# Mutating a nanobody against dephospho-CoA kinase

The target was dephospho-CoA kinase from the Patescibacteria group.

Target sequence: MTAKNMIIGLTGKMAAGKGTVAGYLVEQGYVYHSLSDVLRGELERRGVPESIPNLIDVGNELRTIEGPGVLGKRILKMIQDADENKALADSIRHPAEIQALRHIQEFYLIGVDAPQAIRYKRMAARGRSGDEMTFDQFQENDNKQLKSDDPNSQQILDCLKQADYTIVNEGSLDELRQKIDSILKEMDRSAK

Starting nanobody, numbered sequentially rather than by an antibody scheme: QVQLQESGGGLVQAGGSLRLSCAASERSIRLYNTGWFRQAPGREREFLAQIRGLSGSTYYAESVKDRTTISRDNAKNTVYLEMNNLNADDTGIYFCAAVEIIDDDDPPPYEYWGQGTQVTVSS

In silico complex, binder last:
Amino acid sequence: MTAKNMIIGLTGKMAAGKGTVAGYLVEQGYVYHSLSDVLRGELERRGVPESIPNLIDVGNELRTIEGPGVLGKRILKMIQDADENKALADSIRHPAEIQALRHIQEFYLIGVDAPQAIRYKRMAARGRSGDEMTFDQFQENDNKQLKSDDPNSQQILDCLKQADYTIVNEGSLDELRQKIDSILKEMDRSAK
Amino acid sequence: QVQLQESGGGLVQAGGSLRLSCAASERSIRLYNTGWFRQAPGREREFLAQIRGLSGSTYYAESVKDRTTISRDNAKNTVYLEMNNLNADDTGIYFCAAVEIIDDDDPPPYEYWGQGTQVTVSS
Repeated sequence: MTAKNMIIGLTGKMAAGKGTVAGYLVEQGYVYHSLSDVLRGELERRGVPESIPNLIDVGNELRTIEGPGVLGKRILKMIQDADENKALADSIRHPAEIQALRHIQEFYLIGVDAPQAIRYKRMAARGRSGDEMTFDQFQENDNKQLKSDDPNSQQILDCLKQADYTIVNEGSLDELRQKIDSILKEMDRSAK
Repeated sequence: QVQLQESGGGLVQAGGSLRLSCAASERSIRLYNTGWFRQAPGREREFLAQIRGLSGSTYYAESVKDRTTISRDNAKNTVYLEMNNLNADDTGIYFCAAVEIIDDDDPPPYEYWGQGTQVTVSS
């Protein structure tokens, strides 16, 4: 029996460590795609600088105009056009994006979480300069991504509730990689 | 922590090309967004191009987009900048810079910088 295409989706709270999870999955042979790269292309076309607020705003606009699953549908098309056996869809922020990707037979969603204080310290410790990321600004941006009254805006908490697996990234890199390895083994068992 | 070293600078004739290298050590460039900047005498540091570590997506400043290419070689852990059709305004110190990817959506203030390499364009 021929192996089926597999898509792993990533969702999670701001600065929870999705990049580290994604990097490890890429080492395991998954081809990386980011829903946010669609948004970066749109900002570039408009001549608007990239920022967290601008990415949020253009994403909400696209979801309003073309439907809340638009970013999921565009990434799915890219994966299918490239005929990829193992693909990673990063930056999932809306349940409708999940729904679009779950239409494909072999999709698993991983939620990446960490305590807010740890997430802020990770961003702050990277030598962030300028005025845009005090703790209050971080918390404001974080809250805008987690939940909104606007059904076309980002809904991270609802996405996390739909995750097939959740990683709380609060320990060492080795511990994180062990959690990922366990998830991959479980996915292999579930596929057969 | 990643360490960066630029090379490939020097004297270049007007109308010619440059090819700069940014060799990274201690950490893989796949875990970083990497950019090239330059600073002409008496001017502010100017963004030129970025390559994102996970996706490989590239972004360019509009002023240089038509003659500039950023690329990488993951096996050599090196990021490159090529720029064609040079003129005197391209004279300056060229820097590579990197920021670790915590979340793909994070806008980068770049954390790690190389020492810079001088490019001088002669007539």

All structures and binding outcomes here are computational predictions, and none comes from an assay.

## S57W/P109N

The S57W/P109N mutant was predicted to be a stronger binder than the starting design. In CDR2, Ser57 had hydrogen-bonded to the target's Asp37, whereas tryptophan lay against Asp37, Arg40 and Gly41 on that helix. Binder Tyr59 also gained a hydrogen bond to target Glu50. In CDR3, Asn109 rested on the target's Arg128 as proline had. The broad indole was a plausible source of the gain, though the mutations were not separated. This mutant became the reference, the design on which later mutants were built.

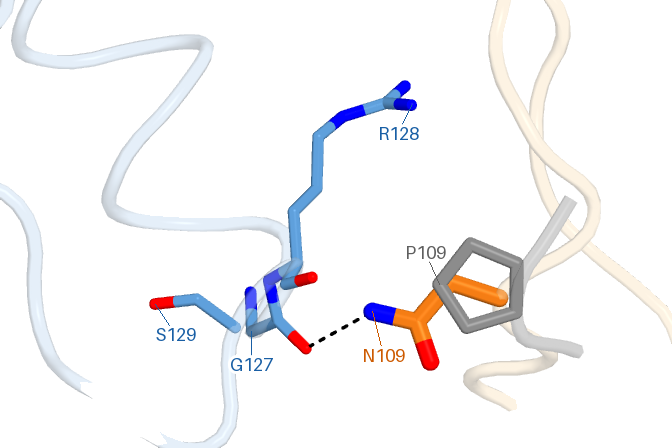
P109N beside target Gly127, Arg128 and Ser129, with the old side chain gray, the new one orange and target residues blue. These views use one predicted model apiece and draw its polar contacts as dashes; the discussion ignores those that don't recur across predictions.

## D103N/D104Y

For D103N/D104Y, the computed verdict was a greatly impaired binder. In CDR3, Asp103 had formed a salt bridge with the target's Lys18 and a hydrogen bond to its Ala15 backbone, but asparagine only grazed that region. Asp104 had hydrogen-bonded to target Tyr32, Ser34 and Ser91 and paired with Arg40, despite lying near the acidic Asp37 and Asp90. Tyrosine packed into the site and bonded to Asp37, apparently a poor exchange for that polar network.

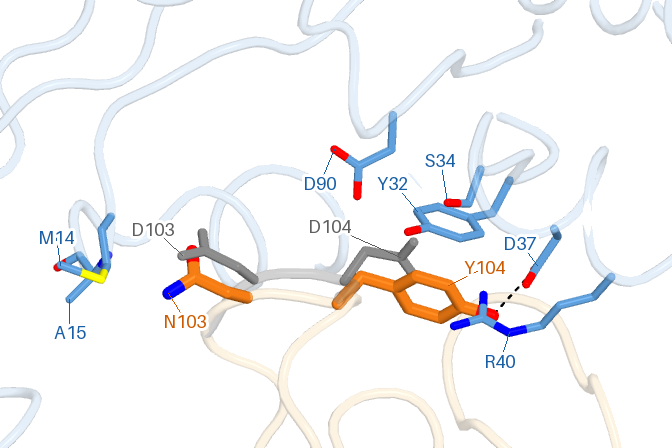
D103N and D104Y with target Met14, Ala15, Tyr32, Ser34, Asp37, Arg40 and Asp90.

## L54Y/S55A/Y59R

Given L54Y/S55A/Y59R, all in CDR2, the binder was expected to bind much worse. Leu54 had sat on the target's Ala22 and Tyr32. Tyrosine reached further, touching Val26 and bonding to the Gly19 and Gly23 backbones. However, Ala55 lacked the hydroxyl that had bonded to target Asp37, and Arg59 lost hold of target Glu50. The binder's Glu100 and Asp103 also lost their bonds to target Arg126 and Lys18, so new contacts in one place came with losses across the interface.

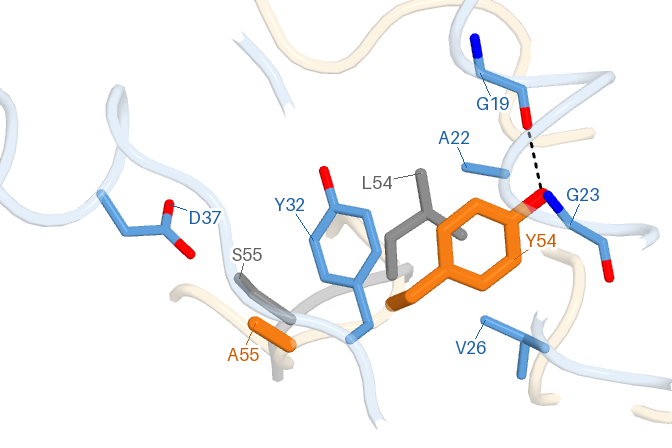
L54Y and S55A with target Gly19, Ala22, Gly23, Val26, Tyr32 and Asp37.

## D104L/P107S

D104L/P107S was a probable impairment on this target. Leucine is close to aspartate in size but has no polar side-chain atoms, and Leu104 merely brushed the target's Lys18 and Ser91. Ser107 gave up proline's packing on target Ile52. Losing the hydrogen bonds and salt bridge of Asp104 seemed the likelier cost.

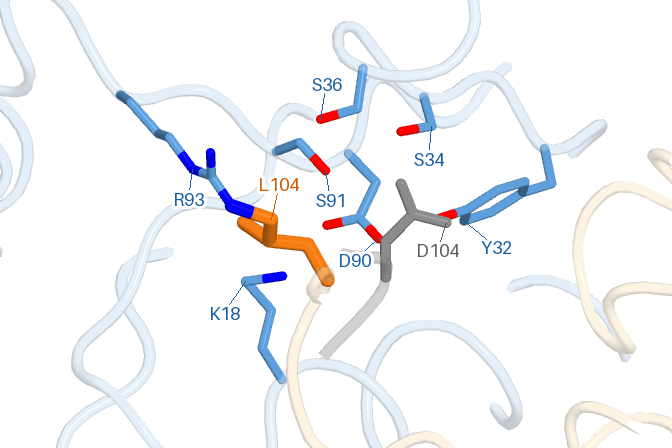
D104L among target Lys18, Tyr32, Ser34, Ser36, Asp90, Ser91 and Arg93.

## R52I/S55Y/I102K

What R52I/S55Y/I102K did was sharply reduce predicted binding. No reliable complex emerged, so only the old contacts could be read. In CDR2, Arg52 had leaned on the target's Arg40 despite their like charges, and Ser55 had bonded to its Asp37. In CDR3, Ile102 had packed on target Ala15 and Arg126 while pairing backbones with Lys18 and Gly19. Lysine may have been unwelcome among those basic residues, or tyrosine too large for serine's place.

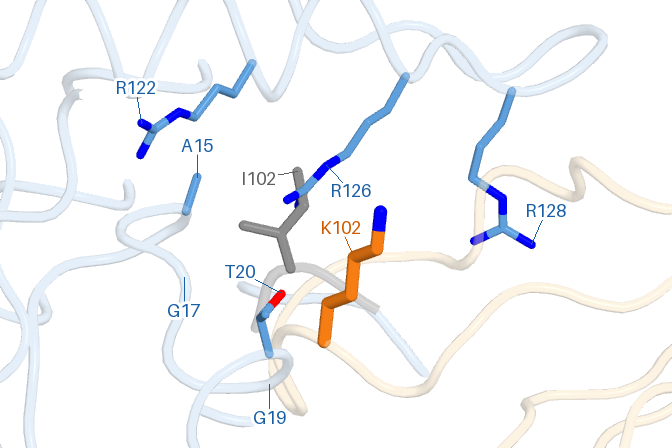
I102K with target Ala15, Gly17, Gly19, Thr20, Arg122, Arg126 and Arg128.

## D105N/D106G

The D105N/D106G mutant was about equal to the reference in predicted binding. These CDR3 aspartates had formed salt bridges with the target's Arg93 and Arg128, respectively. Asn105 hydrogen-bonded to target Arg40 instead, and Gly106 made no lasting contact. Salt bridges can contribute little when water solvates the separated charges well, which may have applied here. The reference was kept.

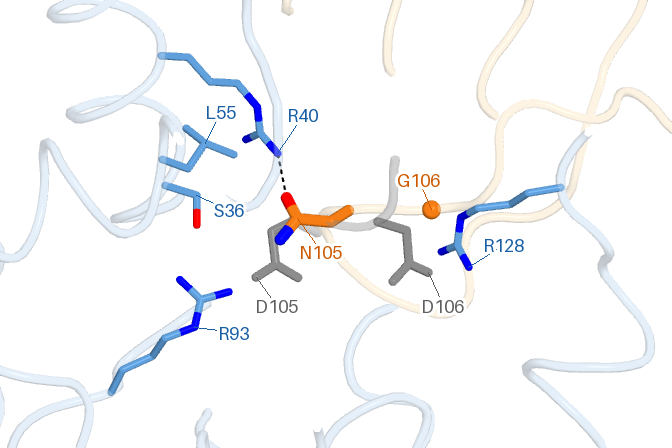
D105N and D106G with target Ser36, Arg40, Leu55, Arg93 and Arg128.

## L54V/I102T/D106W

The prediction for L54V/I102T/D106W was a severely impaired binder, in a shifted pose. The shorter Val54 no longer reached the target. Thr102 left target Ala15 and Arg126 for Gly19, Ala22, Gly23 and Tyr32, partly taking over the patch Leu54 had covered. Trp106 lay on target Glu50 rather than Arg128. Binder Arg52 gained a salt bridge to target Asp37, but contacts from the binder's Ser55, Tyr59 and Glu100 disappeared. The original side chains had probably helped to seat both loops together.

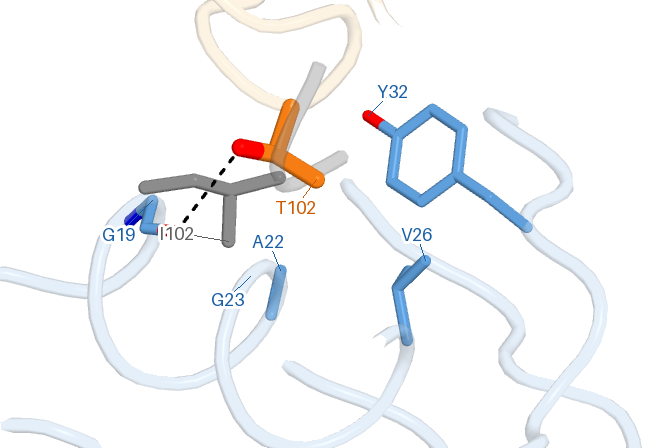
I102T with target Gly19, Ala22, Gly23, Val26 and Tyr32, the old binder laid onto the new pose.

## L54M/D103L/D106Y

With L54M/D103L/D106Y, the binder was expected to bind far worse, and its placement was uncertain. Methionine kept position 54 hydrophobic, though more flexible. Leu103 could not reproduce aspartate's bonds to the target's Ala15 backbone and Lys18, and Tyr106 removed the charge facing target Arg128. Since position 106 had already tolerated losing its charge, the nonpolar residue at 103 was the more obvious suspect.

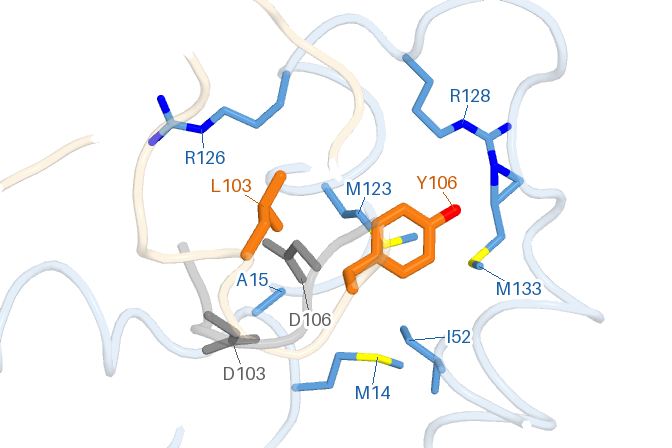
D103L and D106Y with target Met14, Ala15, Ile52, Met123, Arg126, Arg128 and Met133.

## I102Y/D103S/N109Q

I102Y/D103S/N109Q came out as a probable large impairment, with no trustworthy pose. Binder Ile102 and Asp103 had lain directly against the target backbone around Ala15, Lys18 and Gly19. Tyrosine may have crowded this spot, and serine may have been too short to bridge it. Gln109 was a milder change, lengthening a side chain that had rested on target Arg128.

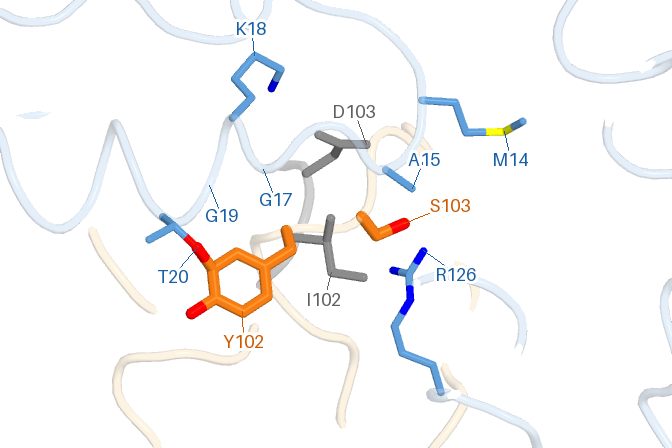
I102Y and D103S with target Met14, Ala15, Gly17, Lys18, Gly19, Thr20 and Arg126.

## L31N/L54P/D105E

The effect of L31N/L54P/D105E was a steep fall in predicted binding, without a dependable structure. Leu31 in CDR1 had only skimmed the target's Gly23, and Glu105 retained the charge that had paired with target Arg93. Proline at 54 removed leucine's reach toward target Ala22 and Tyr32 and could have distorted CDR2, though its share of the loss was unknown.

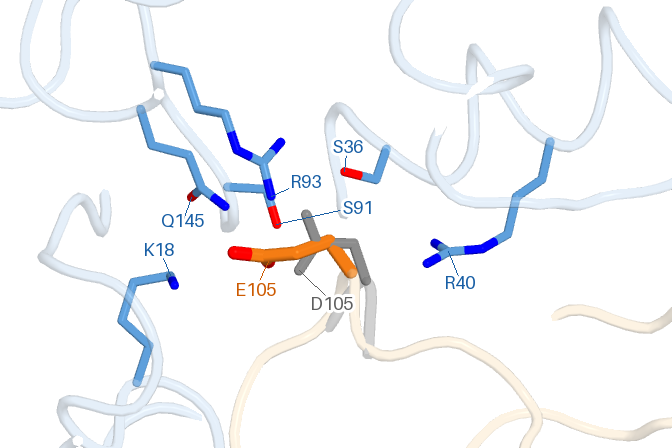
D105E with target Lys18, Ser36, Arg40, Ser91, Arg93 and Gln145.

## R30D/L54M/S55D

The R30D/L54M/S55D mutant was predicted to be a much weaker binder than the reference and had no well-defined pose. Arg30 in CDR1 had made only glancing contact with the target's Val26. Asp55 put a negative charge where serine had bonded to target Asp37, so repulsion was a reasonable explanation. Met54 again replaced the leucine on target Ala22 and Tyr32 and could also have contributed.

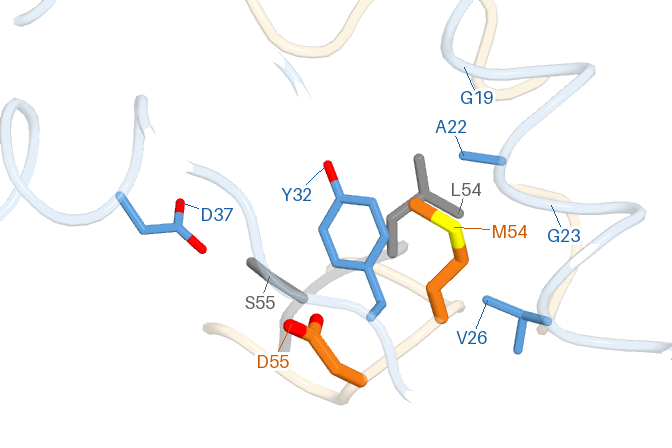
L54M and S55D with target Gly19, Ala22, Gly23, Val26, Tyr32 and Asp37.

## Y59L/E100K/Y110F

For Y59L/E100K/Y110F, the computed verdict was an improved binder. Leu59 dropped tyrosine's contacts with the target's Glu50, and binder Trp57 came off target Gly41. In CDR3, Lys100 kept the hydrogen bond to target Arg126, which used the binder's backbone and so could survive the charge reversal. Neither tyrosine nor phenylalanine at 110 touched the target consistently. The contacts did not explain the gain. All three mutations joined S57W/P109N in the new reference.

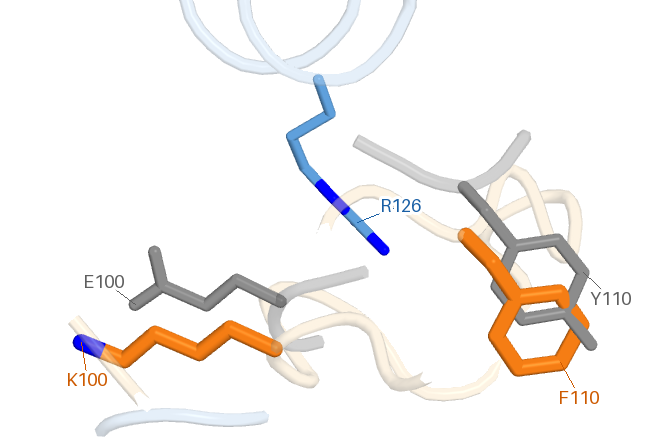
E100K and Y110F with target Arg126.

## I101V/I102P

Given I101V/I102P, the binder was expected to bind about as well as the reference, which stayed in place. Proline has no backbone NH, and Pro102 lost isoleucine's backbone pairing with the target's Lys18 and Gly19 and most of its packing. Val101 settled onto target Gly19, however, and binder Asp103 gained a bond to the target's Ala16 backbone. These and added CDR2 packing may have offset the losses, which included the bonds from binder Lys100 to target Arg126 and binder Asp104 to target Tyr32.

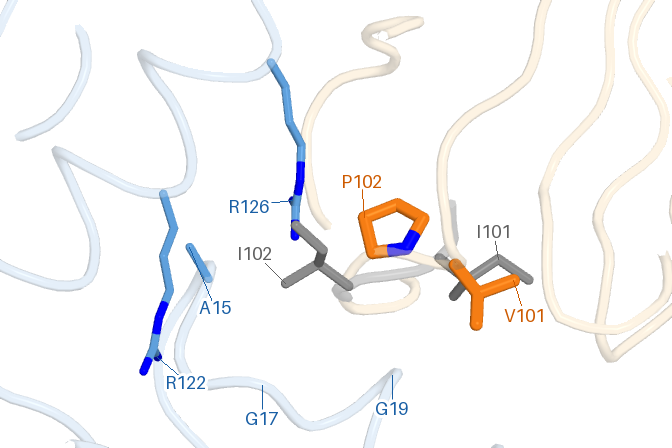
I101V and I102P with target Ala15, Gly17, Gly19, Arg122 and Arg126.

## D103K/D104N

On this target, D103K/D104N was a probable major impairment, and no convincing complex formed. Lys103 put a positive charge where aspartate had paired with the target's Lys18. Asn104 preserved aspartate's shape but not the charge that had engaged target Arg40. Repulsion and lost attraction could both have mattered.

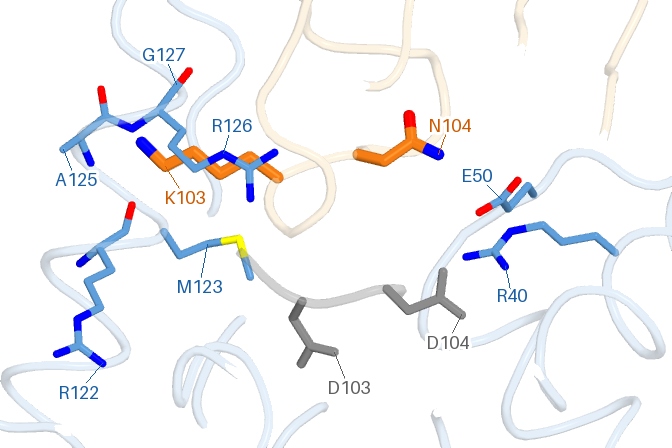
D103K and D104N, the mutant laid onto the earlier pose, with target Arg40, Glu50, Arg122, Met123, Ala125, Arg126 and Gly127.

## D104Y/D106T

What D104Y/D106T did was reduce predicted binding. Tyr104 again packed on the target's Tyr32, Ser34 and Asp37 and bonded to Asp37. It kept the backbone hydrogen bond to target Arg40 but not the salt bridge. Thr106 lost aspartate's salt bridge, which in this reference went to target Arg126, and binder Lys100 also released that arginine. A new pairing of binder Arg52 with target Glu50 did not make up the difference. Given the earlier tolerance at 106, this again pointed to Asp104.

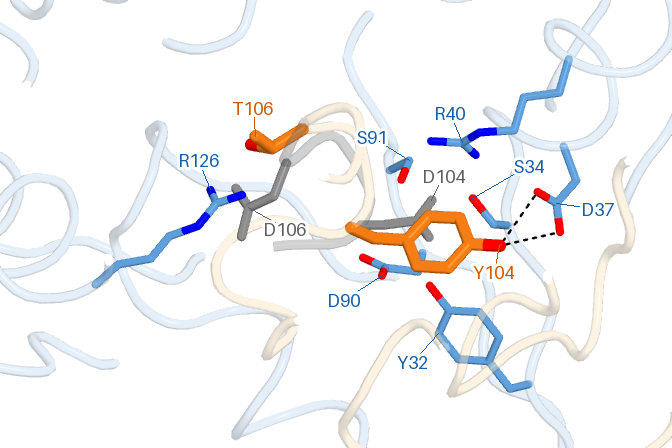
D104Y and D106T with target Tyr32, Ser34, Asp37, Arg40, Asp90, Ser91 and Arg126.

## D105I/P107R

The D105I/P107R mutant was essentially level with the reference in predicted binding and was not carried forward. Asp105 had bonded to the target's Ser36 and paired with Arg40 and Arg93, while isoleucine packed on target Ile52 and Leu55 instead. Arg107 exchanged proline's faint touch on target Ile52 for a hydrogen bond to the Glu50 backbone. Position 105 thus appeared to have both polar and hydrophobic partners within reach.

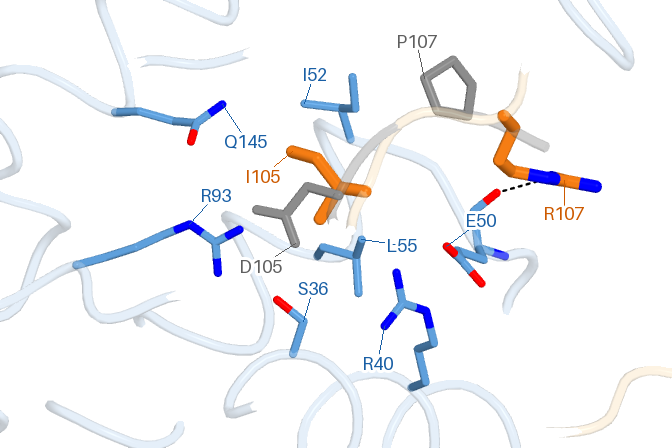
D105I and P107R with target Ser36, Arg40, Glu50, Ile52, Leu55, Arg93 and Gln145.

## W57S/K100E/N109P

The prediction for W57S/K100E/N109P, which restored three starting residues, was an impaired binder. Ser57 regained its hydrogen bond to the target's Asp37 but gave up tryptophan's packing on Asp37 and Arg40. Glu100 did not hold the backbone bond to target Arg126, and binder Glu111 slipped off that arginine, although Pro108 and Pro109 now packed on it. This supported Trp57, Lys100 and Asn109 as a group without ranking them.

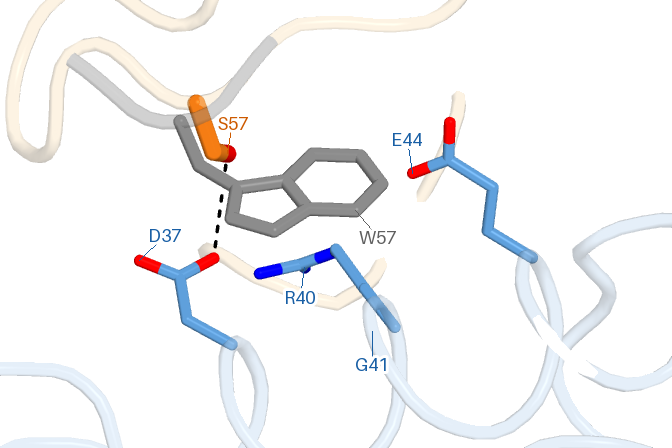
W57S with target Asp37, Arg40, Gly41 and Glu44.

## V99I/D103N

With V99I/D103N, the binder was expected to bind much as before, and the reference was retained. The larger Ile99 in CDR3 packed on the target's Arg126, which valine had hardly reached. Asn103 lost the salt bridge to target Lys18 but hydrogen-bonded to the backbones of Lys13, Gly17 and Lys18. A charge at 103 therefore seemed dispensable in this setting, suggesting that the earlier D103N/D104Y loss owed much to Tyr104 or to the combination.

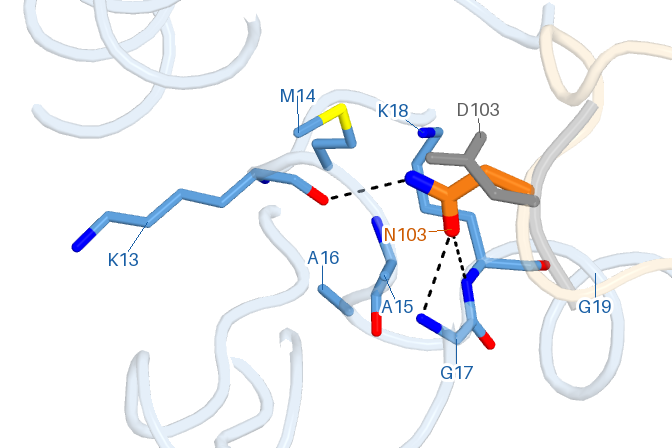
D103N with target Lys13, Met14, Ala15, Ala16, Gly17, Lys18 and Gly19.

## The final design

The best design carried S57W/Y59L/E100K/P109N/Y110F. It was predicted to bind far better than the start, with moderate confidence in the modelled interface.

Final sequence: QVQLQESGGGLVQAGGSLRLSCAASERSIRLYNTGWFRQAPGREREFLAQIRGLSGWTLYAESVKDRTTISRDNAKNTVYLEMNNLNADDTGIYFCAAVKIIDDDDPPNFEYWGQGTQVTVSS

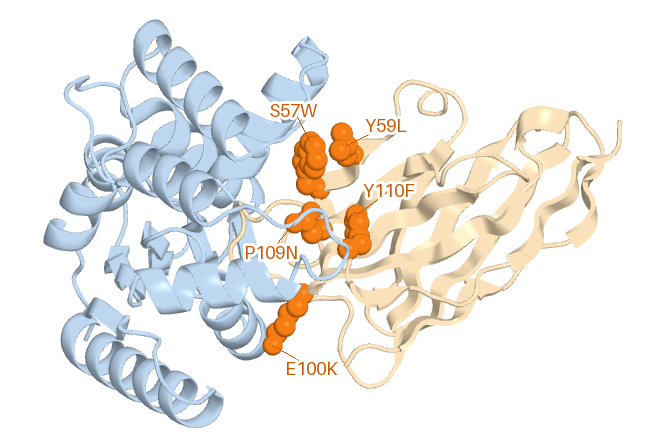
The whole final complex, with the target pale blue, the binder pale orange and side chains that differ from the start as orange spheres.

## What this target wants from a binder

The predictions favored a CDR3 anchored by Asp104, whose carboxylate engaged the target's Tyr32, Ser34, Ser91 and Arg40. Every mutant that replaced it fared worse. Position 103 suited aspartate or, alongside Ile99, asparagine, both able to bond to the target backbone around Lys13 to Lys18. Position 102 suited a compact nonpolar residue near target Gly19 and Arg126, either isoleucine or, with Val101, proline.

In CDR2, the predictions favored Leu54 on the target's Ala22 and Tyr32, a small hydrogen-bonding Ser55 beside its Asp37, and a broad Trp57 against its Asp37 and Arg40. Trp57 arrived with Asn109, and Leu59, Lys100 and Phe110 also helped only as a set. Binder positions 105 to 107 were more forgiving, and their salt bridges could be traded away at little predicted cost.

The predictions argued against replacing Asp104, Leu54 or Ser55, against leucine, lysine or serine at 103, and against lysine, tyrosine or threonine at 102. Because each of these came with other mutations, they were warnings drawn from combinations rather than isolated effects.